# Changes to a minibinder against a TfoX N-terminal domain-containing protein

The target was a TfoX N-terminal domain-containing protein from Micrococcales.

Target sequence: MAAIPESVRDLLDRVERRLPEAPLVEKRMFGMVAVMFDGEMIVAAHTDGSLLVRVHADDDAELMRRPEASRLSMGGRDMAAGWILVDATGIEDEAGLDFWMGRALARQAR

Starting binder sequence: QDLNSPSFQRLLEEARSFLEKLRKEYKDPKGDEYRQQVEVGGQFFTAFATSPAAKRKLRKLFKKYLQ

The predicted pose of the binder on its target:
Amino acid sequence: MAAIPESVRDLLDRVERRLPEAPLVEKRMFGMVAVMFDGEMIVAAHTDGSLLVRVHADDDAELMRRPEASRLSMGGRDMAAGWILVDATGIEDEAGLDFWMGRALARQAR
Amino acid sequence: QDLNSPSFQRLLEEARSFLEKLRKEYKDPKGDEYRQQVEVGGQFFTAFATSPAAKRKLRKLFKKYLQ
Repeated sequence: MAAIPESVRDLLDRVERRLPEAPLVEKRMFGMVAVMFDGEMIVAAHTDGSLLVRVHADDDAELMRRPEASRLSMGGRDMAAGWILVDATGIEDEAGLDFWMGRALARQAR
Repeated sequence: QDLNSPSFQRLLEEARSFLEKLRKEYKDPKGDEYRQQVEVGGQFFTAFATSPAAKRKLRKLFKKYLQ
């Protein structure tokens, strides 16, 4: 059992309080903890305090204009549209987290 | 995304390596823990695919490891 840093646990708790009461699955992957809802990754908390957020592809271009938004990169490759890495400063307050979680849940419902 | 490109072939090789590592690390490949790791890995690697054909190829690869 690998210890999850307290800051990641705190972020995950804040995220999960905004999700429907249902069995959630947390899976560690590539320096992140993914939150799986209904078999799909909806967000992933990075150890640096950022949050990977899955959004509807149609909303991606607009959301990427926000200053807190960037692409997750691995091995010189960026994730495709629909996946946005949200900087920790953009989700430090509850309003910022509410906004991004709202986008993730809107994608899940569509 | 060109399925024959070196970049996409490297992504496939990385995905296969991830899957082989999972298969070696888990004693019960029919267990929930193994299956969940294959599923999350599949979504993660597929997120780097930029065309429908590339996404389908990665999904097919990960599905083989759930059998």

All structures were computed, so every binding effect is a prediction, not a measurement.

## Design 1: p.Phe45Tyr

This change added a hydroxyl to Phe45 in binder helix 2, which lay against target Phe30 and Met74. Its predicted effect was inconsequential, and the starting binder remained the parent, the best design so far. Tyr45 kept only the Phe30 contact, suggesting that touching Met74 from here mattered little.

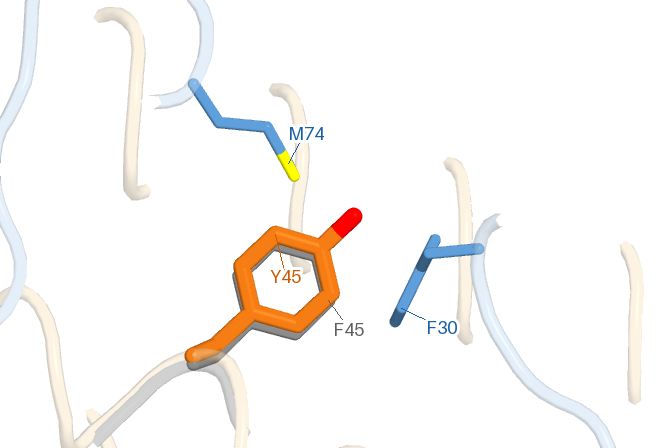
Binder change p.Phe45Tyr, with the old side chain in gray, the new in orange, and target Phe30 and Met74 in blue. Throughout, dashed lines are the polar contacts of just the one model drawn; the description keeps to bonds found in a majority of the models.

## Design 2: p.Gln43Met

Methionine replaced Gln43 in binder helix 2, which hydrogen-bonded to the target backbone at Gly39 and Met41 and touched Glu40. Next to the parent, the variant was predicted to bind worse and was dropped. Met43 touched target Met36 and Glu40 but made neither hydrogen bond. Nonpolar contact was probably a poor substitute for an amide paired with the backbone.

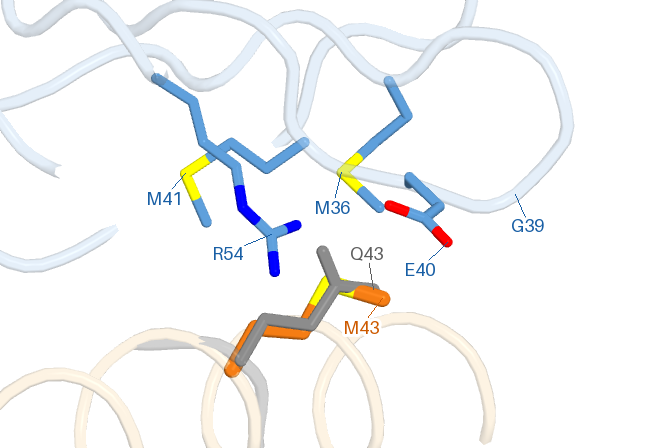
Binder change p.Gln43Met beside target Met36, Gly39, Glu40 and Met41.

## Design 3: p.Gln43His/p.Phe44Val

Histidine replaced the binder's backbone-binding Gln43, and valine replaced neighboring Phe44, which nestled among target Met29, Phe30, Met32, Leu72, Met74 and Met79. Following these changes, predicted binding was far weaker, and the parent was kept. The variant could not be placed reliably on the target. Disrupted hydrogen bonds or an underfilled hydrophobic pocket could have been responsible.

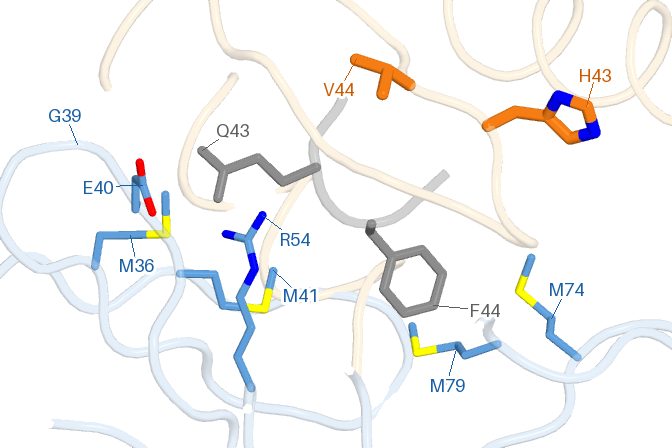
Binder changes p.Gln43His/p.Phe44Val, overlaid on the parent's pose, near target Gly39, Met41, Met74 and Met79.

## Design 4: p.Phe44Leu/p.Phe48Tyr

The binder's pocket-filling Phe44 became leucine, while Phe48, a turn along against target Met74, Arg77, Asp78 and Met79, became tyrosine. Taken as a whole, the variant was expected to bind less tightly than the parent and was set aside. Leu44 touched only target Met29, Phe30 and Met41, whereas Tyr48 kept the old contacts and added Ser73. Leucine's shorter reach seemed the likelier cause, although it was not tested alone.

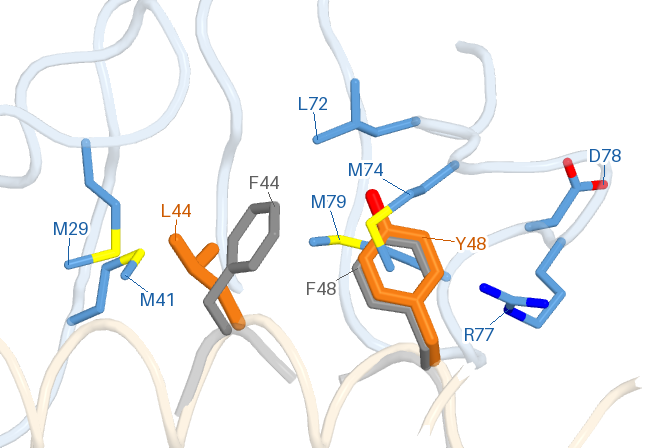
Binder changes p.Phe44Leu/p.Phe48Tyr among target Met29, Met41, Met74, Arg77 and Met79.

## Design 5: p.Phe45Ala/p.Ala47Gly

Both changes trimmed binder helix 2, where Phe45 touched target Phe30 and Met74, and Ala47 touched target Met79 and Trp83 while sharing a backbone hydrogen bond with Ala80. If they were made, binding would probably be compromised according to the prediction, so neither was kept. Ala45 had no stable contact, and Gly47 retained only the hydrogen bond. Lost packing and glycine's flexibility may both have contributed.

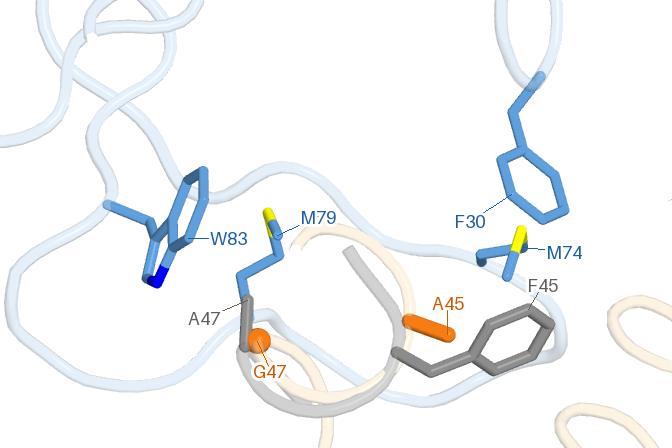
Binder changes p.Phe45Ala/p.Ala47Gly with target Phe30, Met74, Met79 and Trp83.

## Design 6: p.Glu33Tyr/p.Ala49Trp

Aromatic residues replaced Glu33 in binder helix 2 and Ala49 in the following loop, which grazed target Lys27 and Ala80, respectively. The computed verdict was strongly detrimental, and the parent stood. Tyr33 found no lasting partner. Binder Trp49 settled against target Arg77, which gained a backbone hydrogen bond with binder Phe48 but lost contact with binder Leu11. Crowding around Arg77, or removing a negative charge near Lys27, may have been costly.

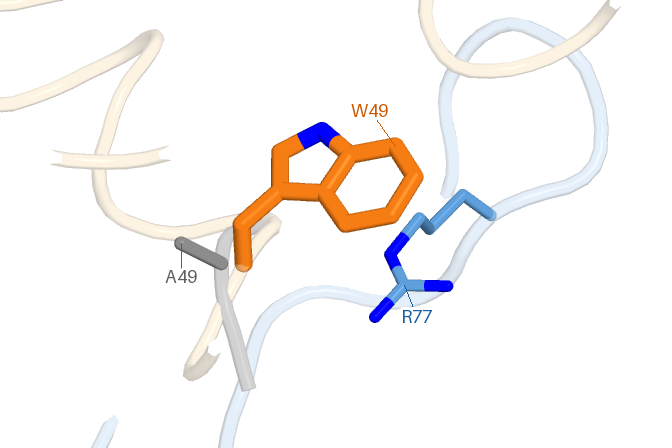
Binder change p.Ala49Trp beside target Arg77.

## Design 7: p.Glu14Ile/p.Phe48Ser

Isoleucine replaced Glu14 in binder helix 1, a salt-bridge partner of target Arg77, and serine replaced binder Phe48, which lay along the target loop from Met74 to Met79. Compared with the parent, the variant was predicted to bind far worse and was discarded. No dependable binding arrangement emerged. Losing the aromatic ring was a plausible cause, though not separable here from losing the salt bridge.

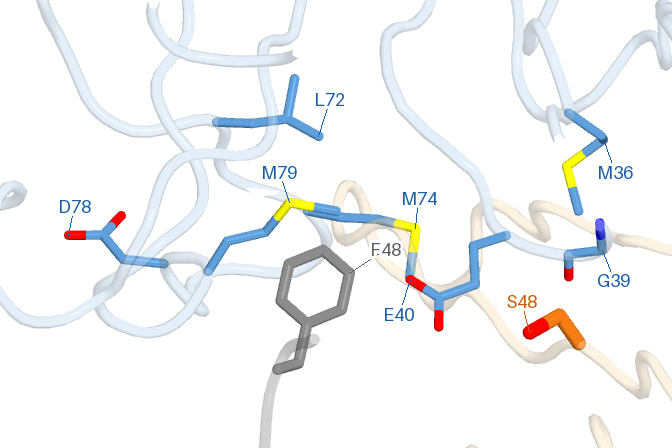
Binder change p.Phe48Ser, overlaid on the parent's pose, near target Leu72, Met74, Asp78 and Met79.

## Design 8: p.Glu14Arg/p.Glu39Asn

Arginine reversed the charge of binder Glu14, paired with target Arg77, and asparagine neutralized Glu39 in binder helix 2, which had no consistent target contact. Following these changes, the binder was predicted to bind more strongly and became the parent.

Arg14 lay against target Met74, and Asn39 hydrogen-bonded to the backbone of target Gly39. Target Arg77 now formed a salt bridge with binder Asp2 and touched binder Ser7 and Phe8. The new contacts apparently outweighed the old salt bridge, but neither change could be credited alone.

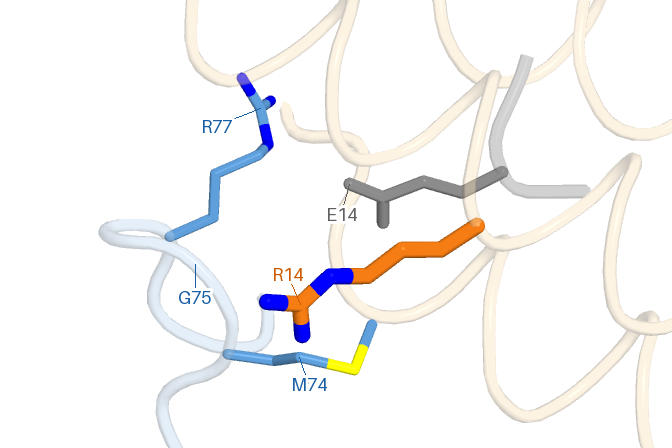
Binder change p.Glu14Arg with target Met74, Gly75 and Arg77.

## Design 9: p.Phe8Asp

Aspartate replaced Phe8 in binder helix 1, which rested against target Arg77. Taken alone, this change was expected to loosen binding and was not kept. Asp8 formed a salt bridge with Arg77, but binder Asp2 and Ser7 lost their contacts there, and binder Phe44 lost target Leu72. The design seemingly traded one salt bridge for another while sacrificing packing.

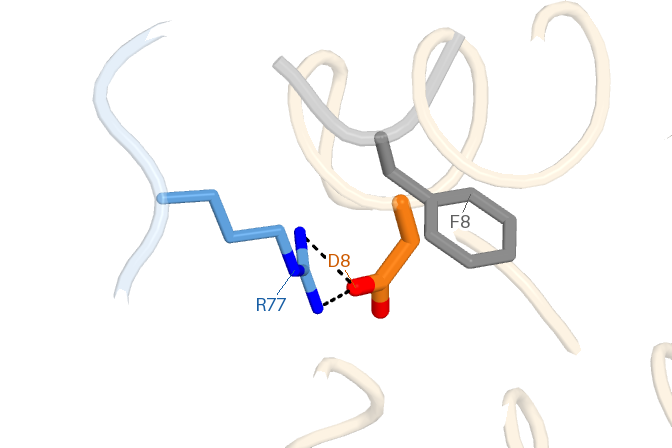
Binder change p.Phe8Asp beside target Arg77.

## Design 10: p.Val40Ala

This change shortened Val40 in binder helix 2, which touched target Lys27, Met29 and Met36. If it were made, binding would be expected to improve, so this design became the parent. Ala40 still touched Lys27 and Met36. Binder Gln36 gained target Val25, while binder Gln37 reached target Lys27 and hydrogen-bonded to the Arg28 backbone. The smaller side chain probably let the helix settle closer to the target's strands.

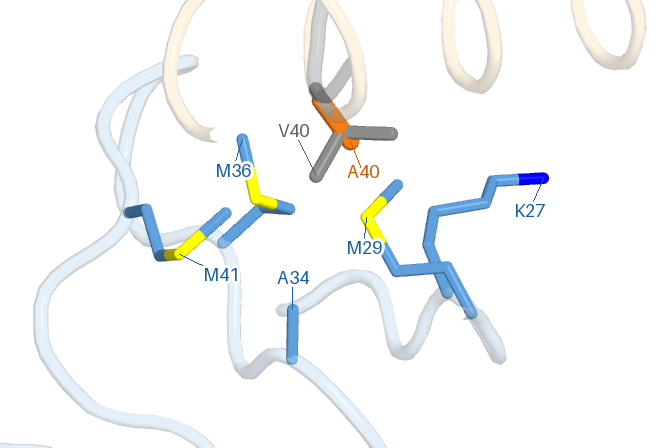
Binder change p.Val40Ala facing target Lys27, Met29 and Met36.

## Design 11: p.Leu11Val/p.Phe48Ile

Beta-branched residues replaced Leu11 in binder helix 1, which touched target Arg77, and binder Phe48, which now spanned the target loop from Leu72 to Met79 and made a backbone hydrogen bond to Arg77. The predicted effect was severely detrimental, leaving the parent unchanged. The binder's position became uncertain. Both replacements have less reach and may have fitted poorly in their helices.

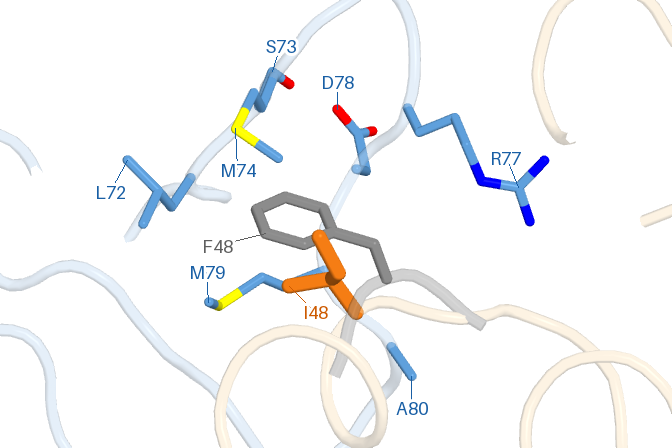
Binder change p.Phe48Ile, overlaid on the parent's pose, near target Leu72, Met74, Arg77 and Met79.

## Design 12: p.Asp2Glu/p.Phe44Lys

Glutamate replaced the binder's loop residue Asp2, salt-bridged to target Arg77, and lysine replaced binder Phe44, surrounded by target Met29, Phe30, Leu72, Met74 and Met79. Next to the parent, the variant showed far worse predicted binding and was dropped. It yielded no trustworthy complex. Placing a charge in a hydrophobic pocket seemed more damaging than lengthening an acid, although neither change was isolated.

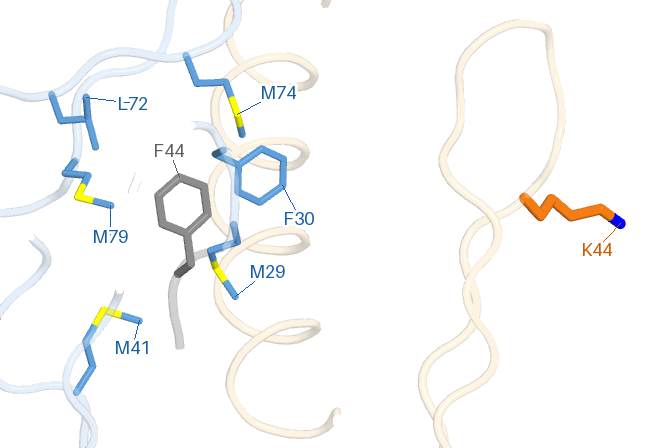
Binder change p.Phe44Lys, overlaid on the parent's pose, among target Met29, Phe30, Leu72, Met74 and Met79.

## Design 13: p.Ala40Ser

Serine added a hydroxyl to binder Ala40, which sat against target Lys27 and Met36. Following this change, modeled binding was much weaker, so alanine stayed. Ser40 kept both contacts, but binder Glu33 lost a salt bridge to target Lys27, and binder Gln37 lost its hydrogen bond to target Arg28. Small size was apparently insufficient, perhaps because the hydroxyl was costly to bury or destabilized the helix.

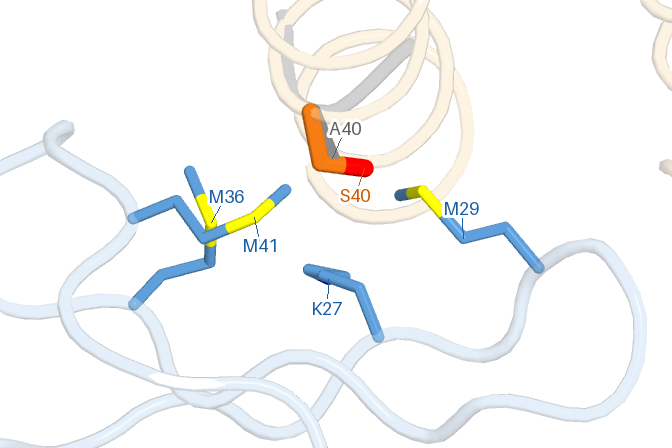
Binder change p.Ala40Ser facing target Lys27, Met29, Met36 and Met41.

## Design 14: p.Ser7Asn/p.Phe48Tyr

Asparagine replaced Ser7 in binder helix 1, which touched and hydrogen-bonded to target Arg77, and tyrosine replaced binder Phe48 against the same target loop. As a pair, the changes were predicted to leave binding about as tight, and the parent was retained. Asn7 only brushed the loop, while Tyr48 preserved every contact except target Leu72; binder Phe44 also lost target Met74. Keeping an aromatic ring at position 48 probably preserved the essential packing.

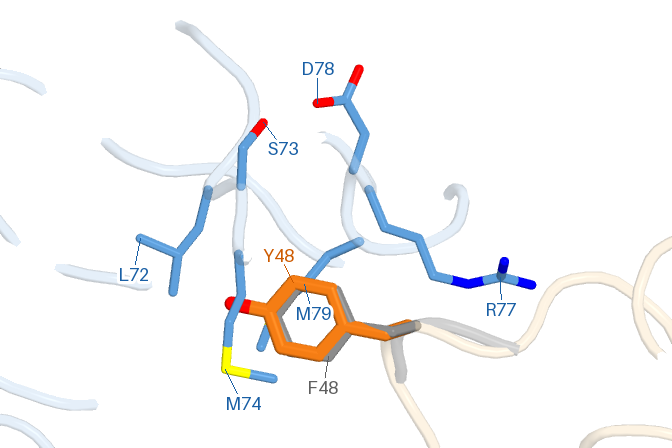
Binder change p.Phe48Tyr beside target Leu72, Ser73, Met74, Arg77, Asp78 and Met79.

## Design 15: p.Phe45Val

Valine replaced binder Phe45, which still touched target Phe30 and Met74. If this change were made, binding would be expected to stay much the same, and it was not adopted. Val45 kept the Phe30 contact, binder Arg10 hydrogen-bonded to the target Gly75 backbone, and binder Phe18 and Phe44 gained target Met29 and Leu52, respectively. As with tyrosine, touching Phe30 appeared sufficient.

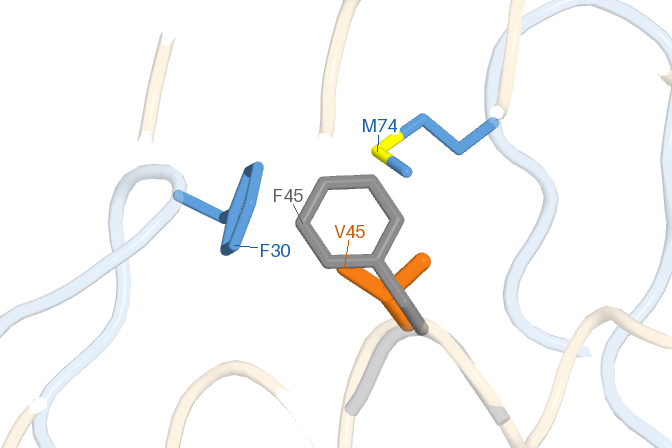
Binder change p.Phe45Val with target Phe30 and Met74.

## Design 16: p.Ser7Gln/p.Gln36Trp

Larger residues replaced binder Ser7, hydrogen-bonded to target Arg77, and Gln36 in binder helix 2, which touched target Val25 and hydrogen-bonded to Lys27. The computed verdict was highly detrimental, and both changes were discarded. No reliable placement was found, so contacts could not explain the result. Tryptophan may have crowded the target's strands, though the glutamine could also have contributed.

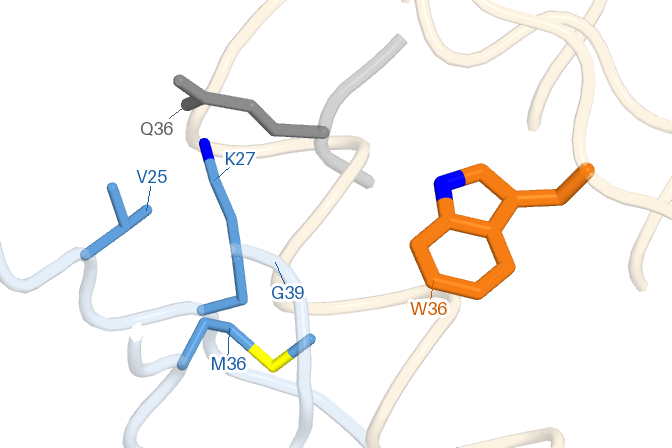
Binder change p.Gln36Trp, overlaid on the parent's pose, near target Val25, Lys27, Met36 and Gly39.

## Design 17: p.Ala49Thr

Threonine replaced the binder's loop residue Ala49, which lightly touched target Arg77 and Ala80. Relative to the parent, the variant was predicted to bind about equally well and was not carried forward. Thr49 made the same glancing contacts, although binder Phe8 lost target Arg77. This peripheral position seemed to have room for a modestly larger residue.

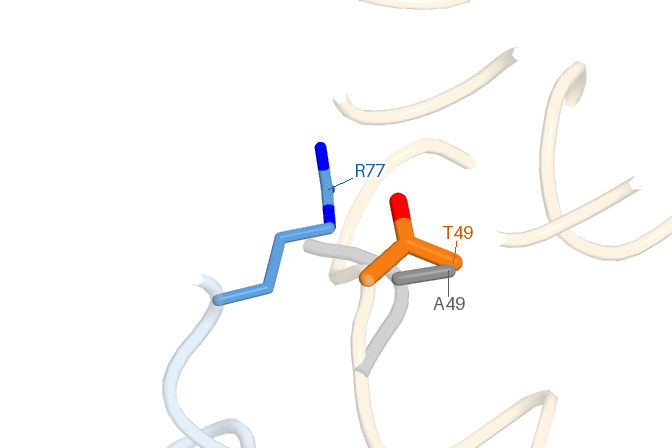
Binder change p.Ala49Thr beside target Arg77.

## Best design and target preferences

The best design was design 10, carrying p.Glu14Arg/p.Glu39Asn/p.Val40Ala. It was predicted to bind better than the starting binder, with a confidently modeled interface.

Final binder sequence: QDLNSPSFQRLLERARSFLEKLRKEYKDPKGDEYRQQVNAGGQFFTAFATSPAAKRKLRKLFKKYLQ

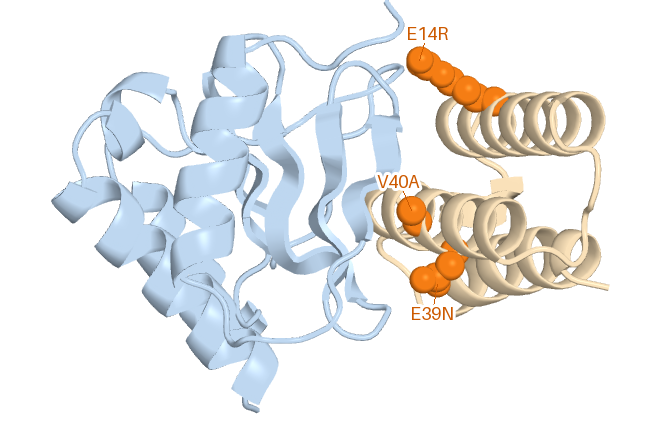
The final complex, with the target pale blue, the binder pale orange, and side chains differing from the start as orange spheres.

The predictions favored an interface carried by binder helix 2, with Phe44 in the target's methionine-rich pocket and an aromatic ring at binder position 48 along the adjoining loop, although both inferences rested on paired changes. They favored binder Gln43 for hydrogen bonding to the target backbone, and small, nonpolar alanine at position 40 over valine or serine. Binder Glu33, Gln36, Gln37 and Asn39 supplied further polar contacts, and Ala47 fitted against target Met79 and Trp83. Binder Asp2, Ser7, Phe8 and Leu11 surrounded target Arg77 with mixed polar and nonpolar groups, while binder Arg14 covered target Met74.

Binder position 45 tolerated tyrosine or valine, and position 49 threonine. The predictions disfavored designs that shrank or charged position 44, removed the ring at 48, replaced the amide at 43, traded packing for charge at 8, or introduced bulky aromatics at 33, 36 or 49.